Researcher: An aspartate on a helix of the target, creatinine amidohydrolase from Bacillota, meets both a tyrosine and an arginine of this nanobody binder.

The target sequence is: MLMADMTWNEVEKYILKVNNNLTIPVGTCEQHGYHLPLDNDIFIVEYIANILSLETNALVAPTIKYGVNLPCDVHLAGTTSVKPKTLTEIITSITNWWKQQGIKHFLLLTYHGDPYHIQAMKKISDDIKLYDVSEIKYSDILEKQSSIRHACEAETSVALYLYPGKVKMKSVREHDIQPDDFKEYLFHKESNIPQGYVGCLGYPSVATKDKGNRIINRMLDSTINACYDFLKPL

The starting binder is: QLQLVESGGGLVQAGGSMRLSCAASRNIVGYLLGWHRQAPGKQRELVAKIAYRRIEYADSVKGRFTISRDNTKNTVYLQMNSLKVEDTAVYYCAARDLGSKEAYWGQGTQVTVSS

Modelled complex:
């Protein structure tokens, strides 16, 4: 049940009689190489949130569409970022209002795994839980990766399955960057961009719809298993 | 544009069973799927709906009908057991895109239950 489709009095009755838990989808506006749109994390997190809401009857808030991105992406057009403290304060502000209206639990759902983005949303309060669907392992599905990276085999496969019209596979560029140091890259300061960086990390060229189907079903199963009890109806 | 095509309808004796299928023209993962029916002279009514795991049935069919989906085949099924004359209707497959909220309907398939 999406709040954006409801009047204020419909929301009031829903909180009282059906479910007083809320999912807040959190995306970002971030480059995804040459082949995926800037809203990739937004439309994926919204799809997962909508299905989770159908399973739980929990309300879904309007999506937070701006997040924390890597400083190294500042020159990749359309990409923008907020400070980690700004994201924390947006979440604190909007949840404080909803608490006064009878919302009890808040699930922050994100597909964007940037460490400062995650840090801004961790441990805000006991009634706010973060679930990051990008942390799930896919080594049995992926042929060149063990986990999600950026605009990679995994993300491109999910987009090919769910939104093939949004994927420009002919425009794929990838660089042969093999980071044992992918963690080091993610925590790296802005001056150490990998040489030849084209806006993706991983192997989008081997993405397939079948891999996308398998990945999204695993994301949904894991998200429902981890979040159902937190969001279950009254 | 998502297209839905029902199959499996026809004539069956009361107490019998029938399985309806609905083939979708593309992947169905992001869709709320369902079956509706319209008996002669009556309003179209929900029979069953399925999200990812959560299933809901009309009271009149609980325990007799089973909805399922196969996302790899882009197909939704309705298994109908212990059929009654009152189950005679045109059965429609329906899908709602969870993102765009667009609704899609099949052409319908006739189910006739004879005494």
């Amino acid at each position: 049940m999406l709040m954006a489709d409801m009047t204020w009095n419909e929301v009031e009755k829903y909180i009282l009689k059906v479910n007083n838990n809320l999912t807040i989808p959190v995306g970002t506006c971030e480059q995804h190489g040459y082949h995926l749109p800037l809203d990739n994390d937004i439309f994926i997190v919204e799809y997962i949130a909508n299905i989770l809401s159908l399973e739980t009857n929990a309300l879904v808030a309007p999506t937070i569409k701006y997040g924390v991105n890597l400083p190294c992406d500042v020159h990749l057009a359309g990409t923008t970022s907020v400070k980690p403290k700004t994201l924390t304060e947006i979440i604190t502000s909007i949840t404080n209002w909803w608490k006064q209206q009878g919302i009890k639990h808040f699930l922050l759902l994100t597909y964007h795994g940037d460490p400062y983005h995650i840090q801004a949303m961790k441990k805000i309060s006991d009634d706010i839980k973060l679930y990051d669907v990008s942390e799930i392992k896919y080594s049995d599905i992926l042929e060149k990766q063990s986990s999600i990276r950026h605009a990679c085999e995994a993300e491109t496969s999910v987009a090919l399955y769910l939104y093939p019209g949004k994927v420009k596979m002919k425009s794929v560029r990838e660089h042969d960057i093999q980071p044992d140091d992918f963690k080091e890259y993610l925590f790296h300061k802005e001056s150490n961009i990998p040489q030849g960086y084209v806006g993706c990390l991983g192997y989008p060229s081997v993405a397939t719809k079948d891999k996308g189907n398998r990945i999204i079903n695993r994301m949904l199963d894991s998200t429902i298993n981890a979040c159902y009890d937190f969001l279950k109806p009254l | 544009q998502l297209q839905l095509v029902e199959s499996g309808g026809g004539l069956v004796q009361a107490g019998g069973s029938m399985r309806l299928s609905c083939a979708a023209s593309r992947n169905i993962v992001g869709y709320l799927l369902g079956w509706h029916r319209q008996a002669p002279g009556k309003q179209r009514e929900l029979v069953a709906k399925i999200a990812y795991r959560r299933i809901e049935y009309a009271d009149s069919v609980k325990g007799r009908f089973t909805i399922s989906r196969d996302n790899t085949k882009n197909t939704v099924y309705l298994q109908m057991n212990s059929l009654k004359v009152e189950d005679t209707a045109v059965y429609y497959c329906a899908a709602r895109d969870l993102g765009s909220k667009e609704a899609y309907w099949g052409q319908g398939t006739q189910v006739t239950v004879s005494s």

How do they fit together?

Modeller: All structures and binding changes here are predictions, not measurements. Numbering runs sequentially along each chain, with no antibody scheme. That aspartate is Asp221, and its partners are Tyr52 and Arg53 in the binder's CDR2 loop. CDR1 rests against target Tyr161, while CDR3 reaches target Ile51, Leu54 and Asp5. Each step is compared with the reference, the best design so far.

Researcher: How would you describe the impact of Arg54→Met on binding?

Modeller: Negligible, most likely, so the reference stays. In CDR2, Arg54 lies against target Glu55 and hydrogen-bonds to Asn57. Methionine trades those contacts for packing on target Leu54 and keeps the backbone hydrogen bond to Glu55, apparently an even exchange.

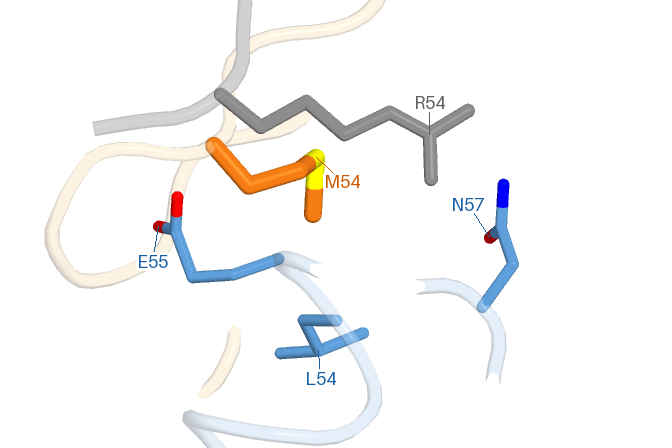
Arg54→Met, with the old side chain in gray, the new one in orange, and target Leu54, Glu55 and Asn57 in blue. Here and below, any dashes link polar atoms that lie close in one sampled model; the text goes by what most predictions agree on, which may be fewer bonds.

Researcher: Tell me whether Arg53→Lys/Asp97→Leu binds better or worse than the reference.

Modeller: Worse, by prediction, and neither mutation is kept. Arg53 forms a salt bridge with target Asp221, packs against Ile224 and hydrogen-bonds to Asn225. Binder Asp97, in CDR3, has no consistent target contact. The variant cannot be placed reliably, and either mutation could be responsible.

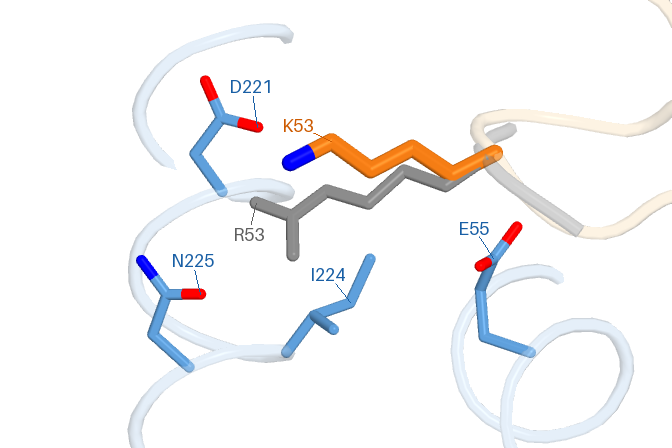
Arg53→Lys beside target Glu55, Asp221, Ile224 and Asn225.

Researcher: Is Asn27→Trp/Arg53→Tyr favourable or unfavourable for binding?

Modeller: Unfavourable, as modelled, so both are dropped. In CDR1, Asn27 hydrogen-bonds to the backbone of target Tyr161. Tryptophan may be too bulky there, and tyrosine cannot reproduce the salt bridge of Arg53. With no dependable structure for the variant, both explanations remain guesses.

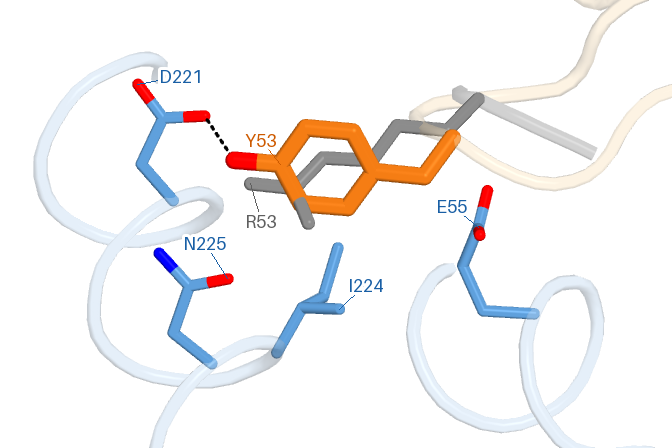
Arg53→Tyr near target Glu55, Asp221, Ile224 and Asn225.

Researcher: In which direction does Arg53→Asn/Lys101→Gly push binding?

Modeller: Downward, in the prediction, and the reference holds. The pair removes two positive charges: Arg53 opposite target Asp221, and Lys101, in CDR3, opposite target Asp5. Losing those salt bridges is a plausible cause, though how this variant sits is uncertain.

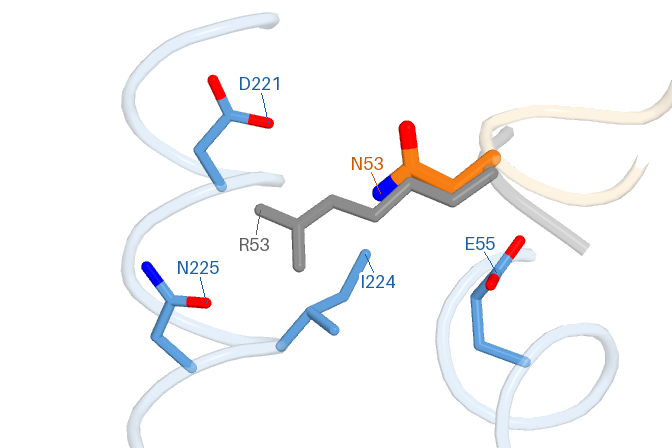
Arg53→Asn with target Glu55, Asp221, Ile224 and Asn225.

Researcher: Would Lys101→Tyr make a stronger or a weaker candidate?

Modeller: Weaker, the prediction suggests, so it is set aside. No trustworthy pose emerges, but this mutation stands alone. I infer that a neutral ring is a poor substitute for the positive charge facing target Asp5.

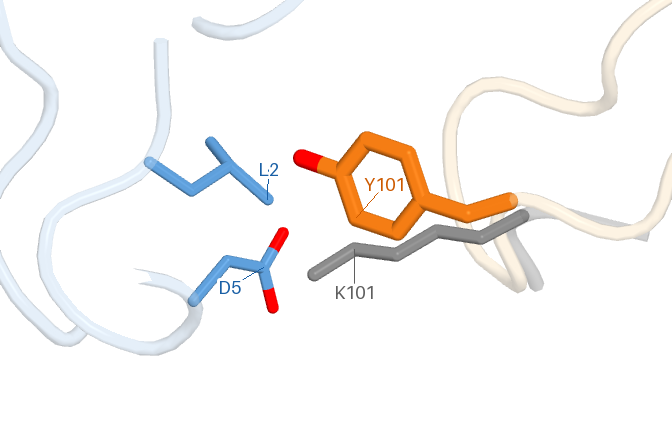
Lys101→Tyr laid onto the earlier design's pose, near target Leu2 and Asp5.

Researcher: What impact does Arg54→Phe/Lys101→Arg have on binding?

Modeller: Positive, as predicted, and this becomes the reference. Phe54 packs against target Leu54, giving up the old contacts with Glu55 and Asn57. Arg101 keeps the salt bridge to target Asp5 and adds contact with Leu2.

The whole binder also shifts. Its Arg96 now pairs with target Asp5, its Gly30 backbone bonds to target Tyr163, and its Asn27 moves from target Tyr161 to Pro164, while its Ala51 leaves target Leu54. Neither mutation can take the credit alone.

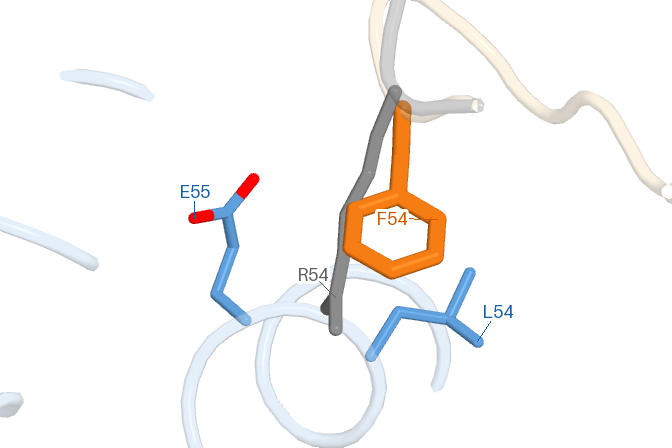
Arg54→Phe beside target Leu54 and Glu55, with the old binder laid onto the new pose.

Researcher: Does Leu98→Asp leave binding better or worse?

Modeller: Far worse, by prediction, and leucine stays. In the reference, this CDR3 residue nestles against target Tyr47, Asn50 and Ile51, with a backbone hydrogen bond to Asn50. The variant has no reliable placement, but burying a charge against that largely hydrophobic surface is probably costly.

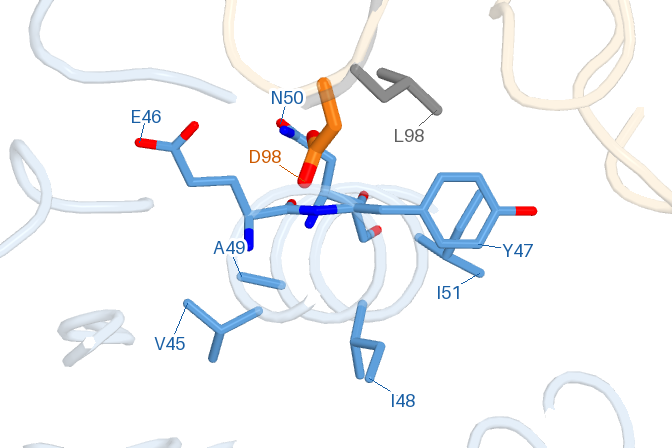
Leu98→Asp laid onto the earlier design's pose, along target residues Val45 to Ile51.

Researcher: State whether Gly30→Val is favourable or unfavourable.

Modeller: Favourable for predicted binding, and it is carried forward. Gly30, in CDR1, uses its backbone to hydrogen-bond with target Leu162 and Tyr163. Valine instead packs against both and against target Tyr47, suggesting that a small hydrophobic side chain fills space glycine leaves empty. Elsewhere, binder Tyr52 gains a bond to the backbone of target Asn217, while binder Gly99 loses one to target Tyr163.

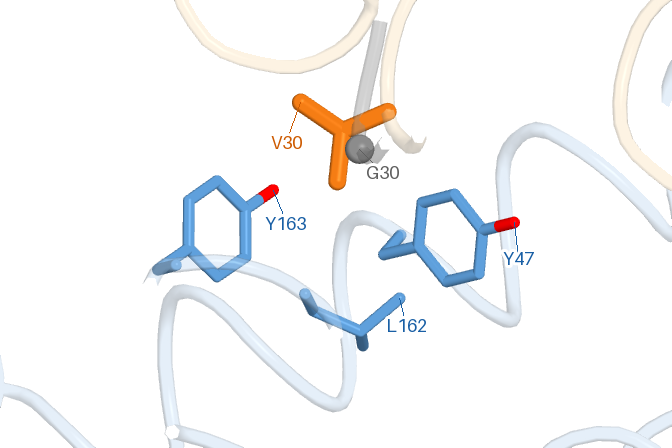
Gly30→Val among target Tyr47, Leu162 and Tyr163.

Researcher: Which way does Tyr52→His/Arg101→Trp push binding?

Modeller: Sharply downward, as computed, so neither is kept. Tyr52 lies against target Ile51, Asn217 and Leu220, hydrogen-bonding to Asp221 and the Asn217 backbone. In a shifted pose, histidine loses both bonds and the Ile51 contact. Trp101 touches target Leu2, Asp5 and Asn50, but offers Asp5 a hydrogen bond in place of a salt bridge. Either loss could matter.

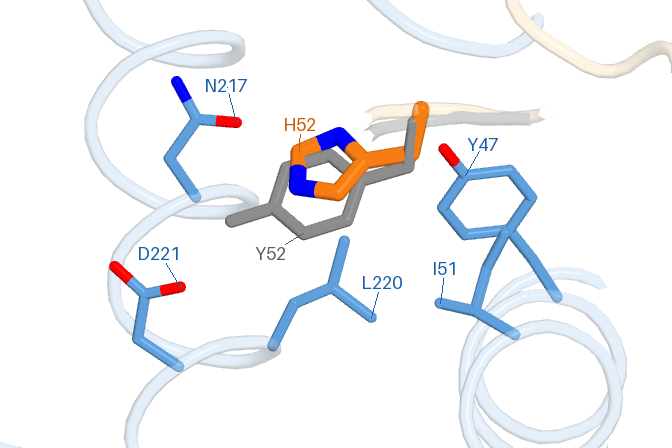
Tyr52→His among target Tyr47, Ile51, Asn217, Leu220 and Asp221.

Researcher: Would the Gly99→Ile variant be a stronger or a weaker candidate?

Modeller: Stronger, it seems from the prediction, and it becomes the reference. Gly99, in CDR3, only grazes target Asn50, whereas isoleucine settles against target Glu46 and Tyr47. Covering more of that helix probably explains the gain.

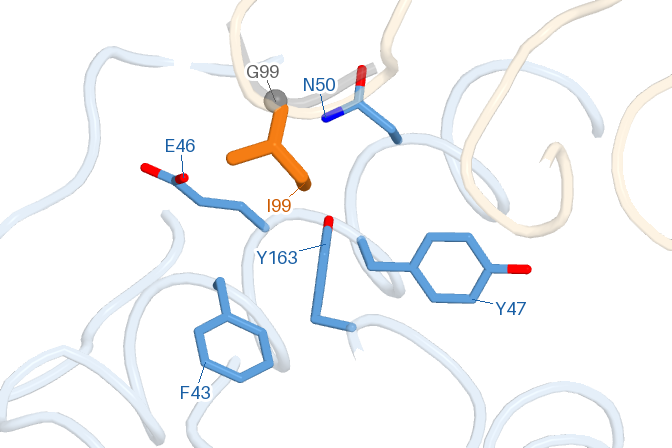
Gly99→Ile near target Phe43, Glu46, Tyr47, Asn50 and Tyr163.

Researcher: How would you describe the impact of Leu98→Gln?

Modeller: Strongly negative for predicted binding, so the reference is unchanged. Glutamine keeps the packing and backbone bond with target Asn50 but loses Tyr47. Binder Ile99 also leaves Tyr47, touching target Phe43 instead. Since glutamine is neutral, position 98 seems to need hydrophobic character as well as an absence of charge.

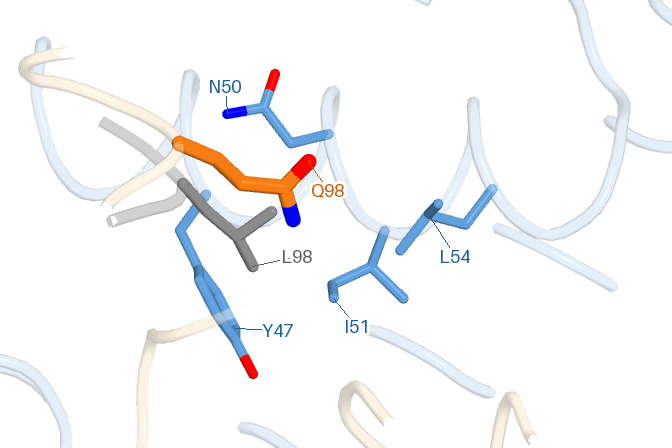
Leu98→Gln beside target Tyr47, Asn50, Ile51 and Leu54.

Researcher: Tell me whether Tyr52→Val/Arg101→Glu binds better or worse than the reference.

Modeller: Far worse, as modelled, and both are discarded. There is no credible pose to inspect. Valine lacks the reach and hydroxyl of tyrosine, and glutamate would probably repel target Asp5, but their effects cannot be separated.

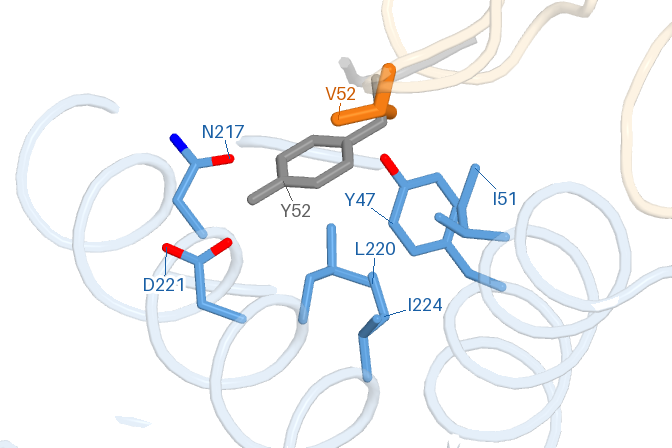
Tyr52→Val with target Tyr47, Ile51, Asn217, Leu220, Asp221 and Ile224.

Researcher: Is Val29→Tyr/Leu98→Thr favourable or unfavourable?

Modeller: Very unfavourable for expected binding, so the reference stands. Val29, in CDR1, rests on target Tyr161, where a large ring might crowd. Threonine is shorter and more polar than leucine and may cover target Tyr47 poorly. That fits the other mutations at 98, but the variant's position is unresolved and Tyr29 is never tested alone.

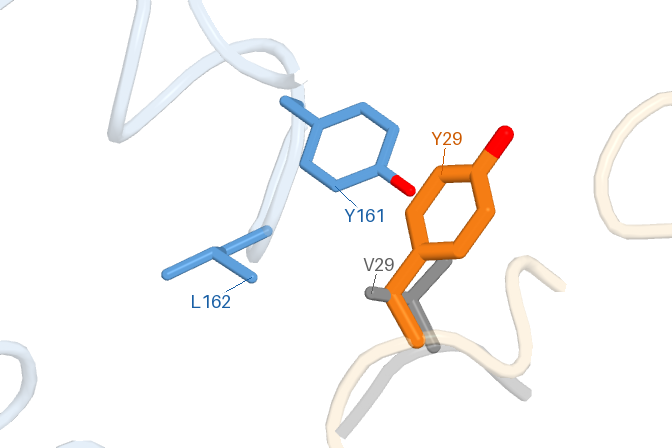
Val29→Tyr beside target Tyr161 and Leu162.

Researcher: In which direction does Arg53→Lys/Ile99→Val push binding?

Modeller: Upward, by prediction, and both are kept. Lys53 preserves the salt bridge to target Asp221. Val99 retains target Glu46 and Tyr47 and adds Phe43. Binder Val30 also trades target Tyr163 for Phe43, and binder Tyr52 gains packing against Asp221. Neither mutation is isolated. Lysine is evidently tolerated here, so its earlier setback may reflect Asp97→Leu or the different surrounding design.

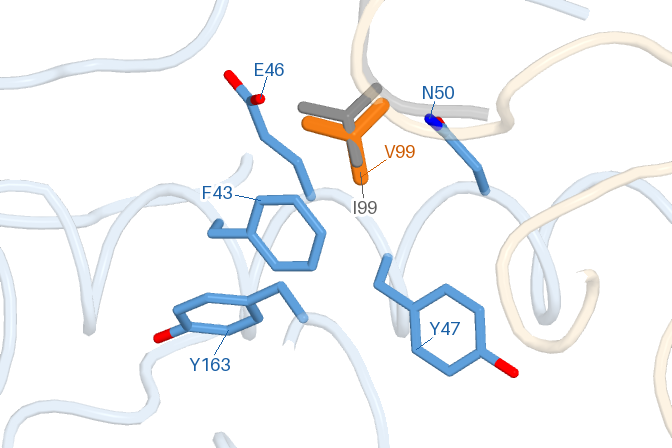
Ile99→Val near target Phe43, Glu46, Tyr47, Asn50 and Tyr163.

Researcher: Which design ranks best overall?

Modeller: The one carrying Gly30→Val/Arg53→Lys/Arg54→Phe/Gly99→Val/Lys101→Arg. It is predicted to bind far better than the start, and its interface is modelled with confidence.

Its sequence is: QLQLVESGGGLVQAGGSMRLSCAASRNIVVYLLGWHRQAPGKQRELVAKIAYKFIEYADSVKGRFTISRDNTKNTVYLQMNSLKVEDTAVYYCAARDLVSREAYWGQGTQVTVSS

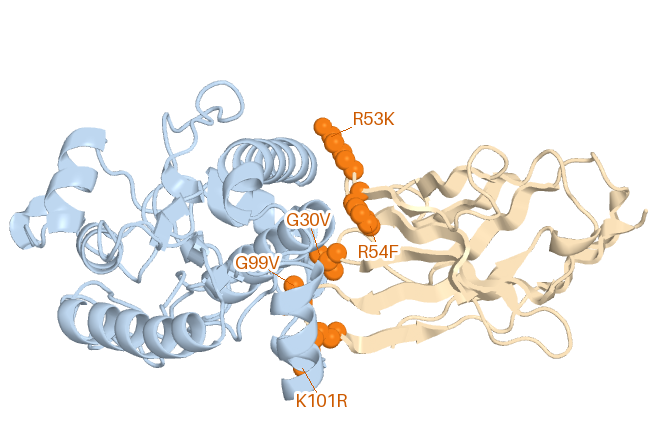
The final complex, with the target in pale blue, the binder in pale orange, and side chains that differ from the start as orange spheres.

Researcher: What does this target want from a binder?

Modeller: The predictions favour aliphatic side chains around target Tyr47 and Phe43: leucine at binder position 98, valine at 30, and valine or isoleucine at 99. Single mutations support all three positions. Beside them, binder Val29 covers target Tyr161, and binder Phe54 covers target Leu54, though position 54 appears more tolerant.

They also favour positive charges facing the target's aspartates: lysine or arginine at 53 for Asp221, and at 101, alongside binder Arg96, for Asp5. Tyrosine at 52 combines packing with hydrogen bonds to target Asn217 and Asp221, although the evidence for 52 and 53 comes only from paired mutations.

The predictions argue against polar or charged residues at 98, bare glycine at 30 or 99, and losing the positive charge at 101. More tentatively, they argue against neutralising 53 or shrinking Tyr52.